The starting design was a 63-residue minibinder of two helices joined by a short loop, modelled against a DNA-binding protein from Bacillaceae. Both helices lay along a helix near the target's C terminus, while the turn between them reached a separate, polar patch.

Target sequence: MIQMSELLKMIPITPEEENRIPTDKAKKALILKKLENALIEEKVLLGELSEEEDLAVKELTKDLIVDDVPEYISVKEVAWLTGLSPQIVRRHCAKHKYIAYQPSGENGTWYIESDQFRSFPNWEEFLQVRTEMLKRSQHTNKLAFQLWYETDIDSFEKEQ

Starting design: MSKREKIKIKLAELLELLKEQYINLFEDLKFGADSEDKEKIRKKMEITEKLYDIFKAKYEKLQ

The two are predicted to dock like this:
């Protein structure tokens, strides 16, 4: 297992950067930003995984802590987290009891900052349920697409 | 397992997933979608229902 301290040493810092960094903490922050950018670039280059590749990675990483936290969540999601009705959640947003914004104005969609709810006891369950629902929606779309071609009525009738 | 049987199993799975999707969309519409999102949800429910009918018909032809 490679320790993070060893990985951080592999990220290059230029002499100009070294001279301008006031503390070791700031140096570490710069290295973390460089690593974040490198990860984004590698994700773009990697592209999509096949179903087999995706399954294998999921199996190998299921014990890792996955920090896939949405920046904004919906009124429905906050209602689930808090046990409040959607109407009460909207009222809290409008009264600024929650940090949220509504870019389309009145009756538009609320975008509620998720950080406000990380300490709730059901937060981890919420993240798991959310991920599972997204995966299920993707699976449904893939299956419908495959079956559209495999069960084309004209092709099926021709084979008979 | 024959190709026909494999397709029937996949169709049955898809029909259950589409039914679940429709119910979830109905709950979203009922329980507090913002007005901006309601028309999008209604369109998605319509598409889900049409897909269900199409694949249900395909499933029945394989009986």
């Amino acid at each position: 297992m490679i320790q993070m301290s060893e990985l951080l040493k592999m990220i290059p810092i230029t002499p100009e950067e070294e001279n301008r960094i006031p503390t070791d903490k700031a140096k570490k922050a710069l290295i973390l930003k460089k690593l974040e950018n490198a990860l984004i670039e590698e994700k773009v280059l990697l592209g999509e995984l096949s179903e087999e590749e995706d399954l294998a990675v999921k199996e190998l990483t299921k014990d890792l802590i996955v920090d896939d936290v949405p920046e904004y969540i919906s009124v429905k999601e906050v209602a689930w987290l808090t046990g409040l009705s959607p109407q009460i959640v909207r009222r809290h947003c409008a009264k600024h009891k929650y940090i949220a914004y509504q870019p389309s104005g009145e009756n538009g969609t609320w975008y509620i900052e998720s950080d406000q709810f990380r300490s709730f006891p059901n937060w981890e369950e919420f993240l798991q349920v959310r991920t599972e629902m997204l995966k299920r929606s993707q699976h449904t779309n893939k299956l419908a697409f495959q079956l559209w071609y495999e069960t084309d009525i004209d092709s099926f009738e021709k084979e008979q | 397992m024959s190709k026909r049987e494999k397709i029937k199993i996949k169709l049955a799975e898809l029909l259950e997933l589409l039914k679940e999707q429709y119910i979830n969309l109905f709950e979203d519409l009922k329980f507090g979608a913002d007005s901006e999102d309601k028309e999008k949800i209604r369109k998605k429910m319509e598409i889900t229902e049409k897909l269900y009918d199409i694949f249900k018909a395909k499933y029945e032809k394989l009986q």

Binder residues K10, L11, L14, L17, I54 and F55 covered a largely nonpolar strip formed by target T140, L143, A144, L147 and W148. Along its edges, binder E13 and K58 hydrogen-bonded to target H139 and T151, respectively, and binder E20 paired with target R136. Near the turn, binder D28 paired with target K76, binder G32 and D34 engaged target R90, and binder E36 and D37 held the target loop bearing S104 and T109.

All structures and changes in binding described here came from computation, not from experiment. Each variant was made from, and compared with, the best design so far, termed the reference.

The variant I7L/E13F/E20Q was predicted to be severely damaging. In the reference, I7 only grazed the target, E13 engaged target H139 and L143, and E20 formed a salt bridge with target R136. Phenylalanine cannot supply the hydrogen bond to H139, and glutamine lacks the charge, which may account for the result. However, the variant could not be placed reliably on the target, so its own contacts were unknown.

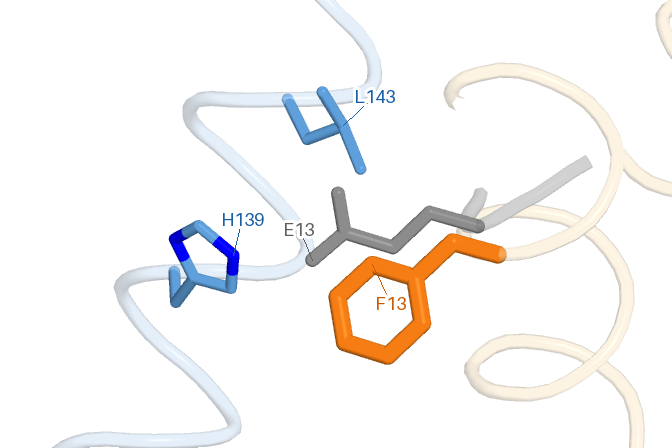
Binder E13F near target H139 and L143, with the old side chain in gray, the new one in orange and target residues in blue. Each close-up shows one of several predicted models, with close polar atoms joined by dashes; the text goes by what most predictions agree on, which may be fewer bonds.

With Q21R and F31M, predicted binding was improved. Q21 had merely brushed target T140, whereas the longer arginine rested against it and hydrogen-bonded to target N141 and to the side chain and backbone of S137. At binder position 31, a marginal contact with target P86 gave way to packing against K76. Arginine's reach and hydrogen-bond donors offered a plausible explanation, although the mutations were not separated. This variant became the reference.

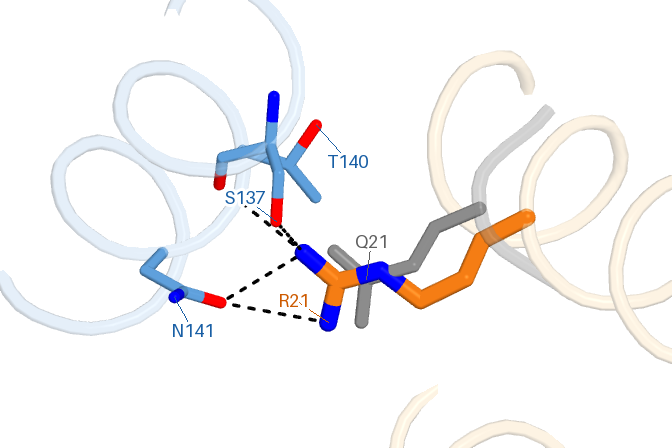
Binder Q21R with target S137, T140 and N141.

Combining L18K, G32S and K44R greatly reduced predicted binding, and no dependable model of the complex emerged. Previously, L18 had lain at the edge of target T140, the G32 backbone had hydrogen-bonded to target R90, and K44 had made no persistent contact. A charge beside the nonpolar strip, or the loss of glycine's freedom in the turn, could have been responsible.

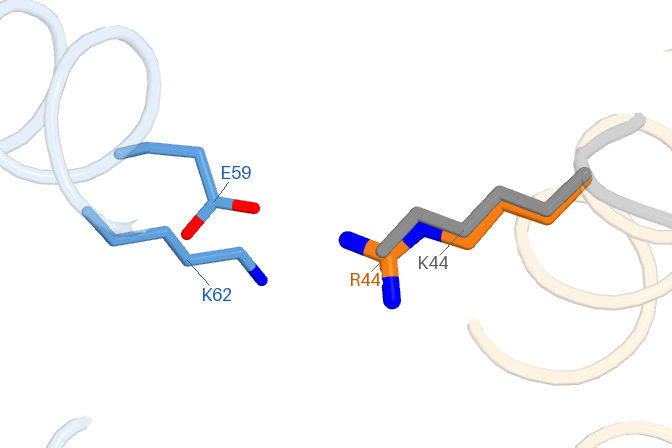
Binder K44R near target E59 and K62, with the variant overlaid on the earlier design's pose.

L11V together with E20F was predicted to be tolerated. The shorter valine kept contact with target L147 but not T151. F20 exchanged the salt bridge with target R136 for packing against R136 and M133, suggesting that this charge pair was dispensable. Elsewhere, binder K3 and R4 reached target F156, while binder K58 let go of target T151. With no net gain, neither mutation was retained.

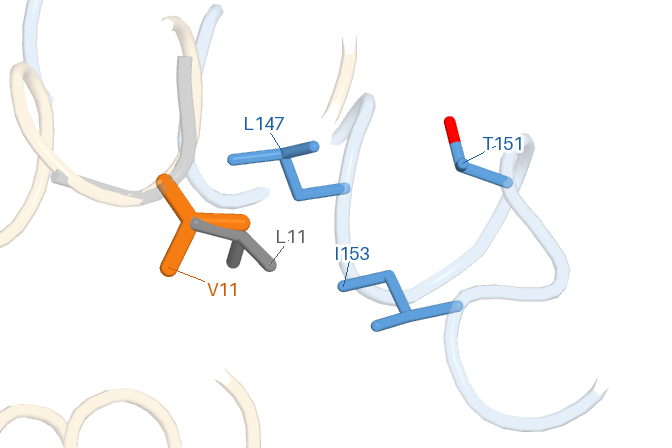
Binder L11V beside target L147, T151 and I153.

The pair A33P and S35Q was predicted to be advantageous. P33, like the alanine before it, hardly met target R90, but a slight contact between binder position 35 and target N107 became a hydrogen bond between their backbones. Because the glutamine side chain did not make this bond, the benefit may have come from a better-positioned turn, perhaps stiffened by proline. Both mutations were carried forward.

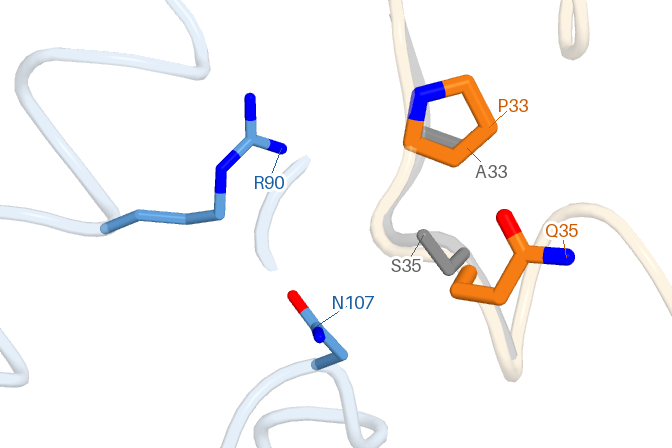
Binder S35Q and A33P with target R90 and N107.

Predicted binding was essentially unchanged by K6R and I7L. Binder position 6 had no lasting target contact with either side chain. I7 had skirted target L147, E150 and T151, and L7 settled against E150, but this peripheral contact apparently added little. The reference was kept.

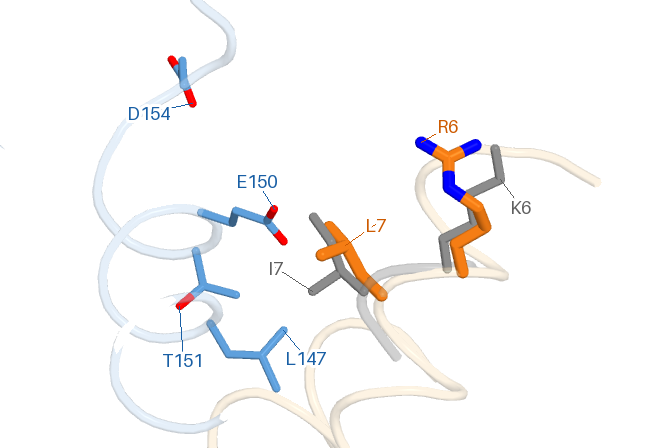
Binder I7L and K6R near target L147, E150, T151 and D154.

A variant carrying M1P, K10Q and E27M also left predicted binding about the same and was not adopted. Binder positions 1 and 27 stayed outside the interface. Q10 lay against target L143 and L147 as K10 had, suggesting that this contact depended on the side chain's methylene groups more than on its charge.

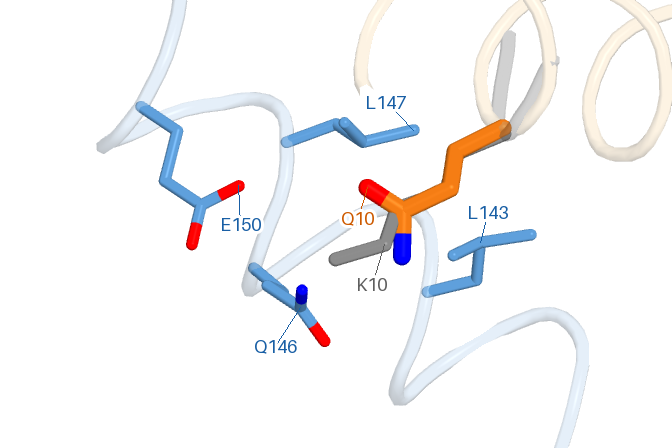
Binder K10Q with target L143, Q146, L147 and E150.

G32S with K40R was predicted to be strongly damaging. S32 lost the backbone hydrogen bond to target R90, and R40 did not keep the lysine's faint contacts with target T109 and Y111. Binder D34 and E36 also lost contacts with target N107, and E36 its bond to target S104. Since glycine allows backbone angles that are unfavorable for other residues, serine may have distorted the turn, although a contribution from K40R could not be excluded.

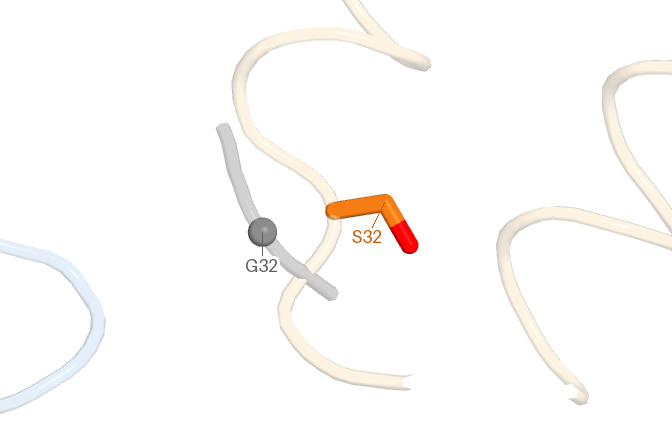
Binder G32S, with no target residue near enough to be drawn.

Predicted binding was sharply reduced by L14D and E36D, and the variant had no reliable placement. In the reference, L14 nestled among target L143, A144 and L147, where a carboxylate would be costly to bury. E36 hydrogen-bonded to target S104, N107 and T109, and the shorter aspartate might not span that loop. Either mutation could have caused the loss.

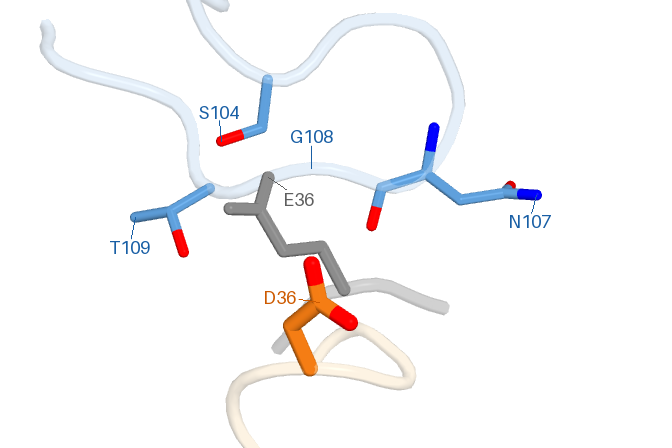
Binder E36D with target S104, N107, G108 and T109.

The combination E13P/L14K was likewise predicted to be severely damaging, leaving the bound arrangement uncertain. Proline could not replace the hydrogen bond from E13 to target H139 and tends to disrupt helices. Lysine put a charge where L14 had met target L143, A144 and L147. Charges of both signs at binder position 14 had thus accompanied large losses, consistent with a need for a nonpolar residue.

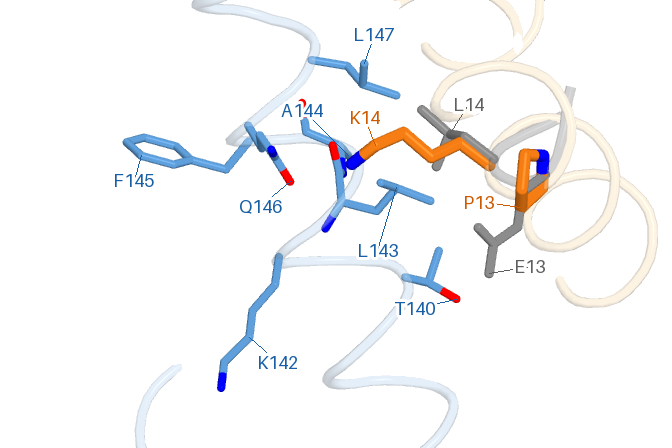
Binder L14K and E13P near target T140, L143, A144 and L147, with the variant overlaid on the earlier design's pose.

Introducing E13M, D34Y and Q35F greatly reduced predicted binding. M13 lost the hydrogen bond to target H139, Y34 kept only a glancing contact with target R90, and F35 lay against target K76 instead of bonding to the N107 backbone. Binder E36 also lost its bonds to target N107 and T109. The bulky aromatic rings may have displaced the turn from this polar target loop.

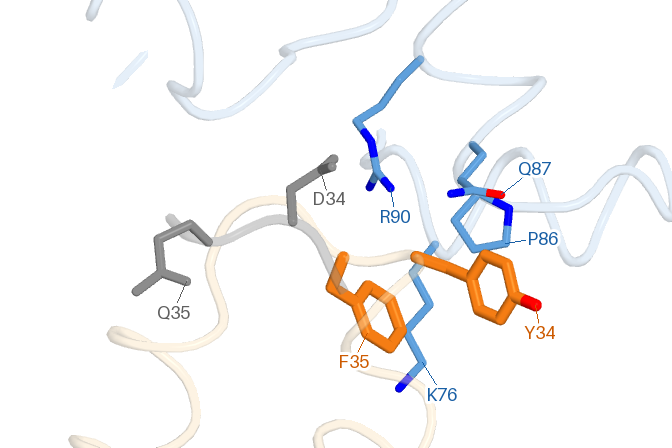
Binder D34Y and Q35F near target K76, P86, Q87 and R90, with the old binder overlaid on the new pose.

I7G combined with R21Y was predicted to be damaging. Binder position 7 was marginal to the interface before and after, although glycine can weaken a helix. Y21 made no persistent contact, giving up the arginine's hydrogen bonds to target S137 and N141 and its packing against T140. This supported the inference that R21 was useful.

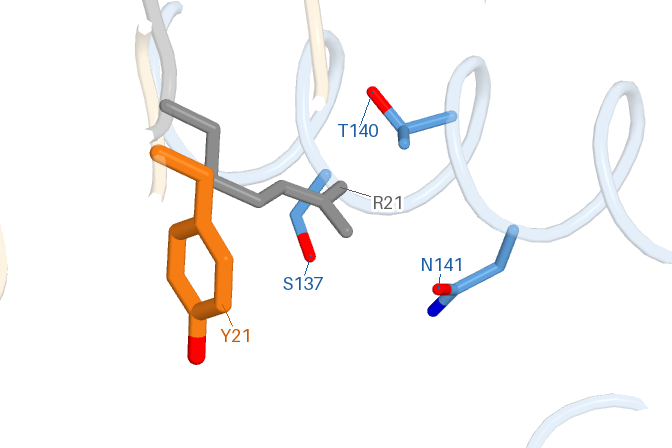
Binder R21Y beside target S137, T140 and N141.

For D37Y with I54F, predicted binding was much reduced. D37 had touched and hydrogen-bonded to target T109, whereas Y37 found no stable partner. F54 still met target W148, as the isoleucine had. Binder M31, G32 and E36 lost contacts with target K76, R90 and S104, respectively, which pointed to disruption around the turn. A new salt bridge between binder K10 and target E150 did not compensate.

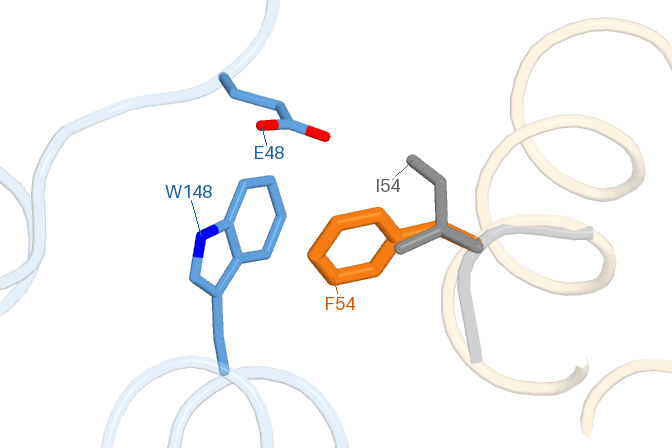
Binder I54F near target E48 and W148, with the old binder overlaid on the new pose.

The mutations E13L, L14F and E20Q were together predicted to be highly damaging. F14 kept the leucine's partners and added target T140, but L13 lost the bond to target H139 and Q20 disengaged from target R136. Binder K10 and L17 also lost their packing against target L143 and T140, respectively. The larger ring may have crowded its neighbors off the target helix, though the polar losses could also have mattered.

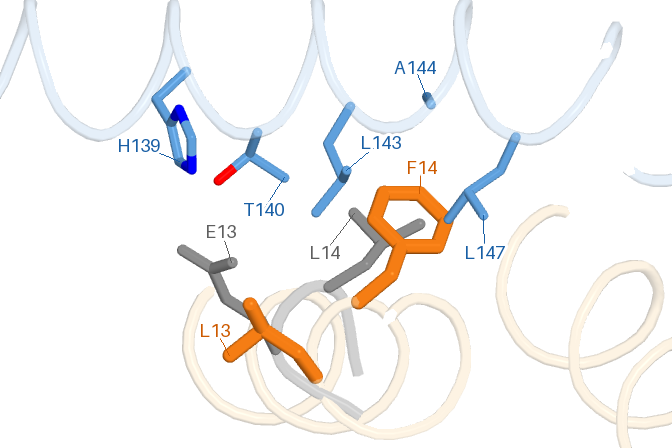
Binder L14F and E13L with target H139, T140, L143, A144 and L147.

D34R and F55V reduced predicted binding. Where D34 had formed a salt bridge with target R90, R34 brought a like charge up against it. F55 had spanned target A144, L147 and W148, but the small valine reached only W148, which binder K58 now also touched. Repulsion and poorer coverage of the nonpolar strip were both possible causes.

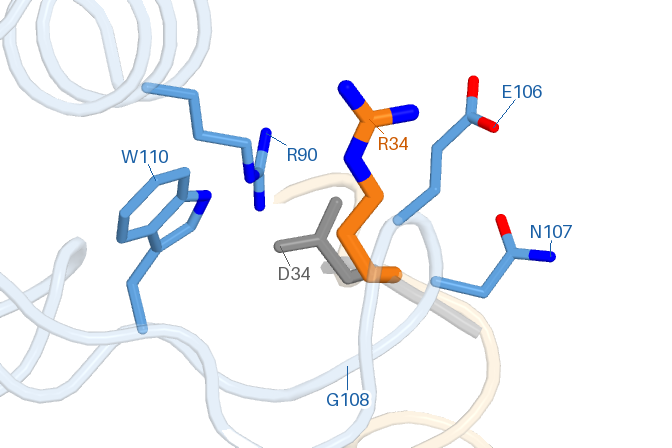
Binder D34R near target R90, E106, N107, G108 and W110.

The variant K10H/F55M was predicted to be tolerated. H10 preserved the lysine's packing against target L143 and L147. Of the phenylalanine's partners, M55 retained only target W148, just as valine had, so the missing A144 and L147 contacts seemed insufficient to explain the preceding loss. The reference remained in place.

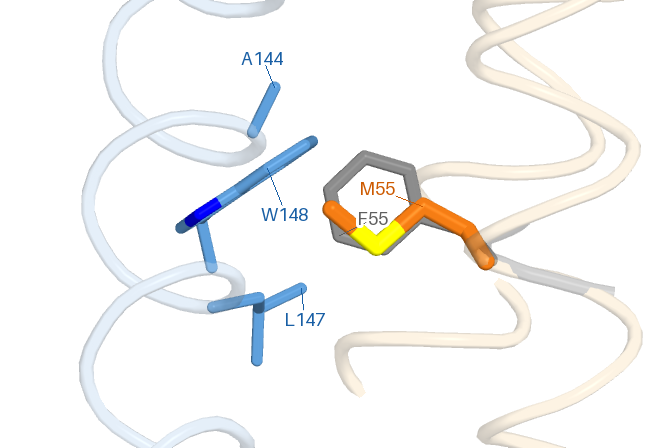
Binder F55M with target A144, L147 and W148.

Predicted binding was improved by K6R, K10R and D34N. Binder position 6 again stayed clear of the target. R10 kept the packing against target L143 and L147 while adding a hydrogen bond to Q146 and a salt bridge with E150. N34 gave up the salt bridge with target R90 but stayed against N107 and bonded to the G108 backbone, and the backbone of binder M31 gained a bond to target Q87. The new polar contacts probably outweighed the lost charge pair, although no mutation could be credited alone. All three entered the reference.

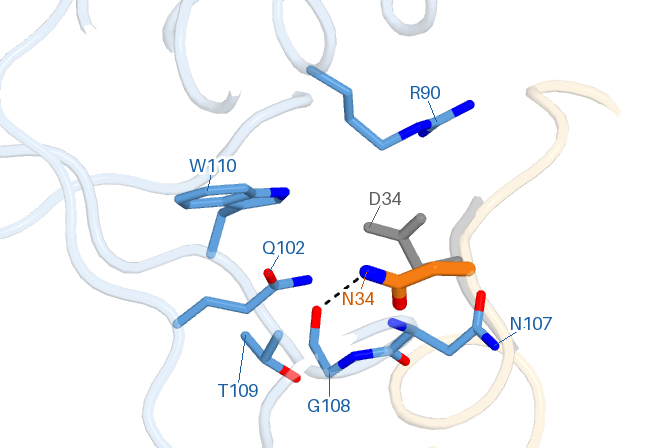
Binder D34N among target R90, Q102, N107, G108, T109 and W110.

E13D paired with E36M was predicted to be damaging. D13 retained the charge but lost the bond to target H139 and most contact with L143, suggesting that length mattered. M36 lay along the target loop and kept its backbone bond to N107, yet lacked the glutamate's hydrogen bonds to S104 and T109. Binder Q35 also lost its backbone bond to target N107.

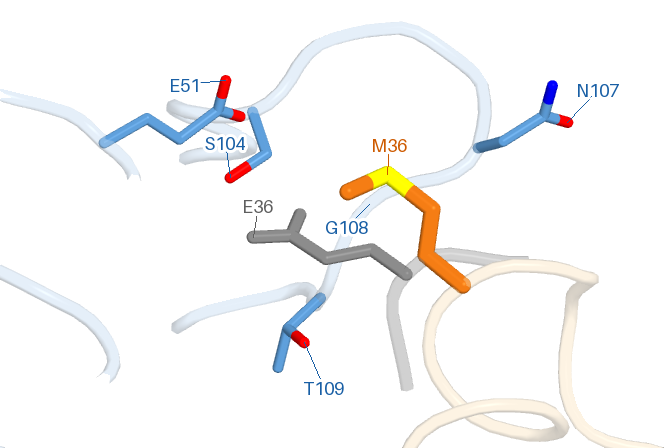
Binder E36M near target S104, N107, G108 and T109.

With L17M, G32P and F55L, predicted binding was greatly reduced. M17 kept target T140 and added H139, while binder E13 lost its bond to that histidine. P32 preserved the backbone bond to target R90, but binder Q35 lost its bond to target N107. L55 held none of the phenylalanine's contacts, even with target W148, and binder L11 withdrew from target T151. The changes were too widespread to assign to one mutation.

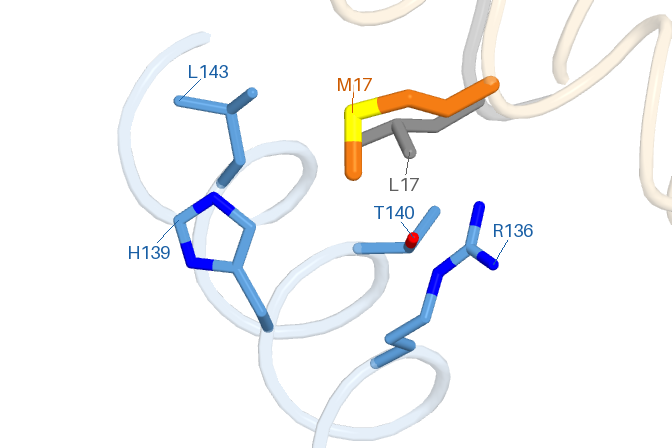
Binder L17M beside target R136, H139, T140 and L143.

The best design overall carried K6R, K10R, Q21R, F31M, A33P, D34N and S35Q. Its predicted binding was greatly improved over that of the starting design, and its interface was modelled with confidence.

Final design: MSKRERIKIRLAELLELLKERYINLFEDLKMGPNQEDKEKIRKKMEITEKLYDIFKAKYEKLQ

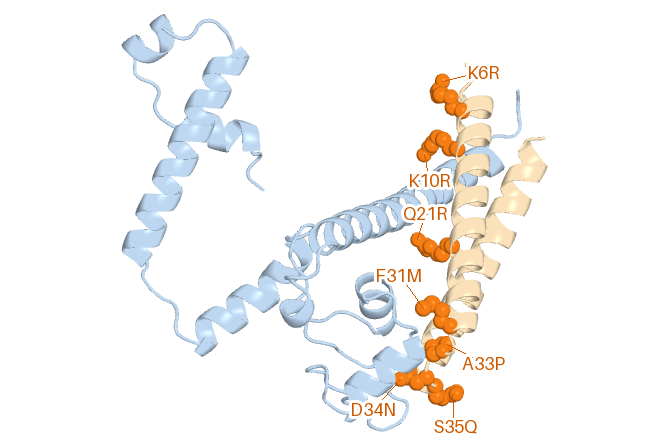
The whole final complex, with the target in pale blue, the binder in pale orange and side chains that differ from the start as orange spheres.

Although mutations were always assessed in groups, the predictions favored a nonpolar binder face with long polar side chains at its rim. Binder L11, L14, L17, I54 and F55 covered the target helix from T140 to T151. Leucine was favored at binder position 14, while valine at 11 and methionine at 55 were tolerated. At the rim, the preferred binder residues were arginine at 10 for target Q146 and E150, glutamate at 13 for target H139, and arginine at 21 for target S137 and N141. The salt bridges from binder positions 20 and 34 appeared replaceable.

Around the turn, the predictions favored binder M31, G32, P33, N34 and Q35, a segment that bonded to target Q87, R90, N107 and G108 largely through backbone atoms. It was followed by binder E36 and D37, whose carboxylates suited the hydroxyl groups of the target's S104–T109 loop. The predictions argued against a charge or an aromatic ring at binder position 14, shorter or nonpolar replacements for E13 and E36, substitution of G32, arginine at 34, and aromatic residues at 21, 34, 35 or 37.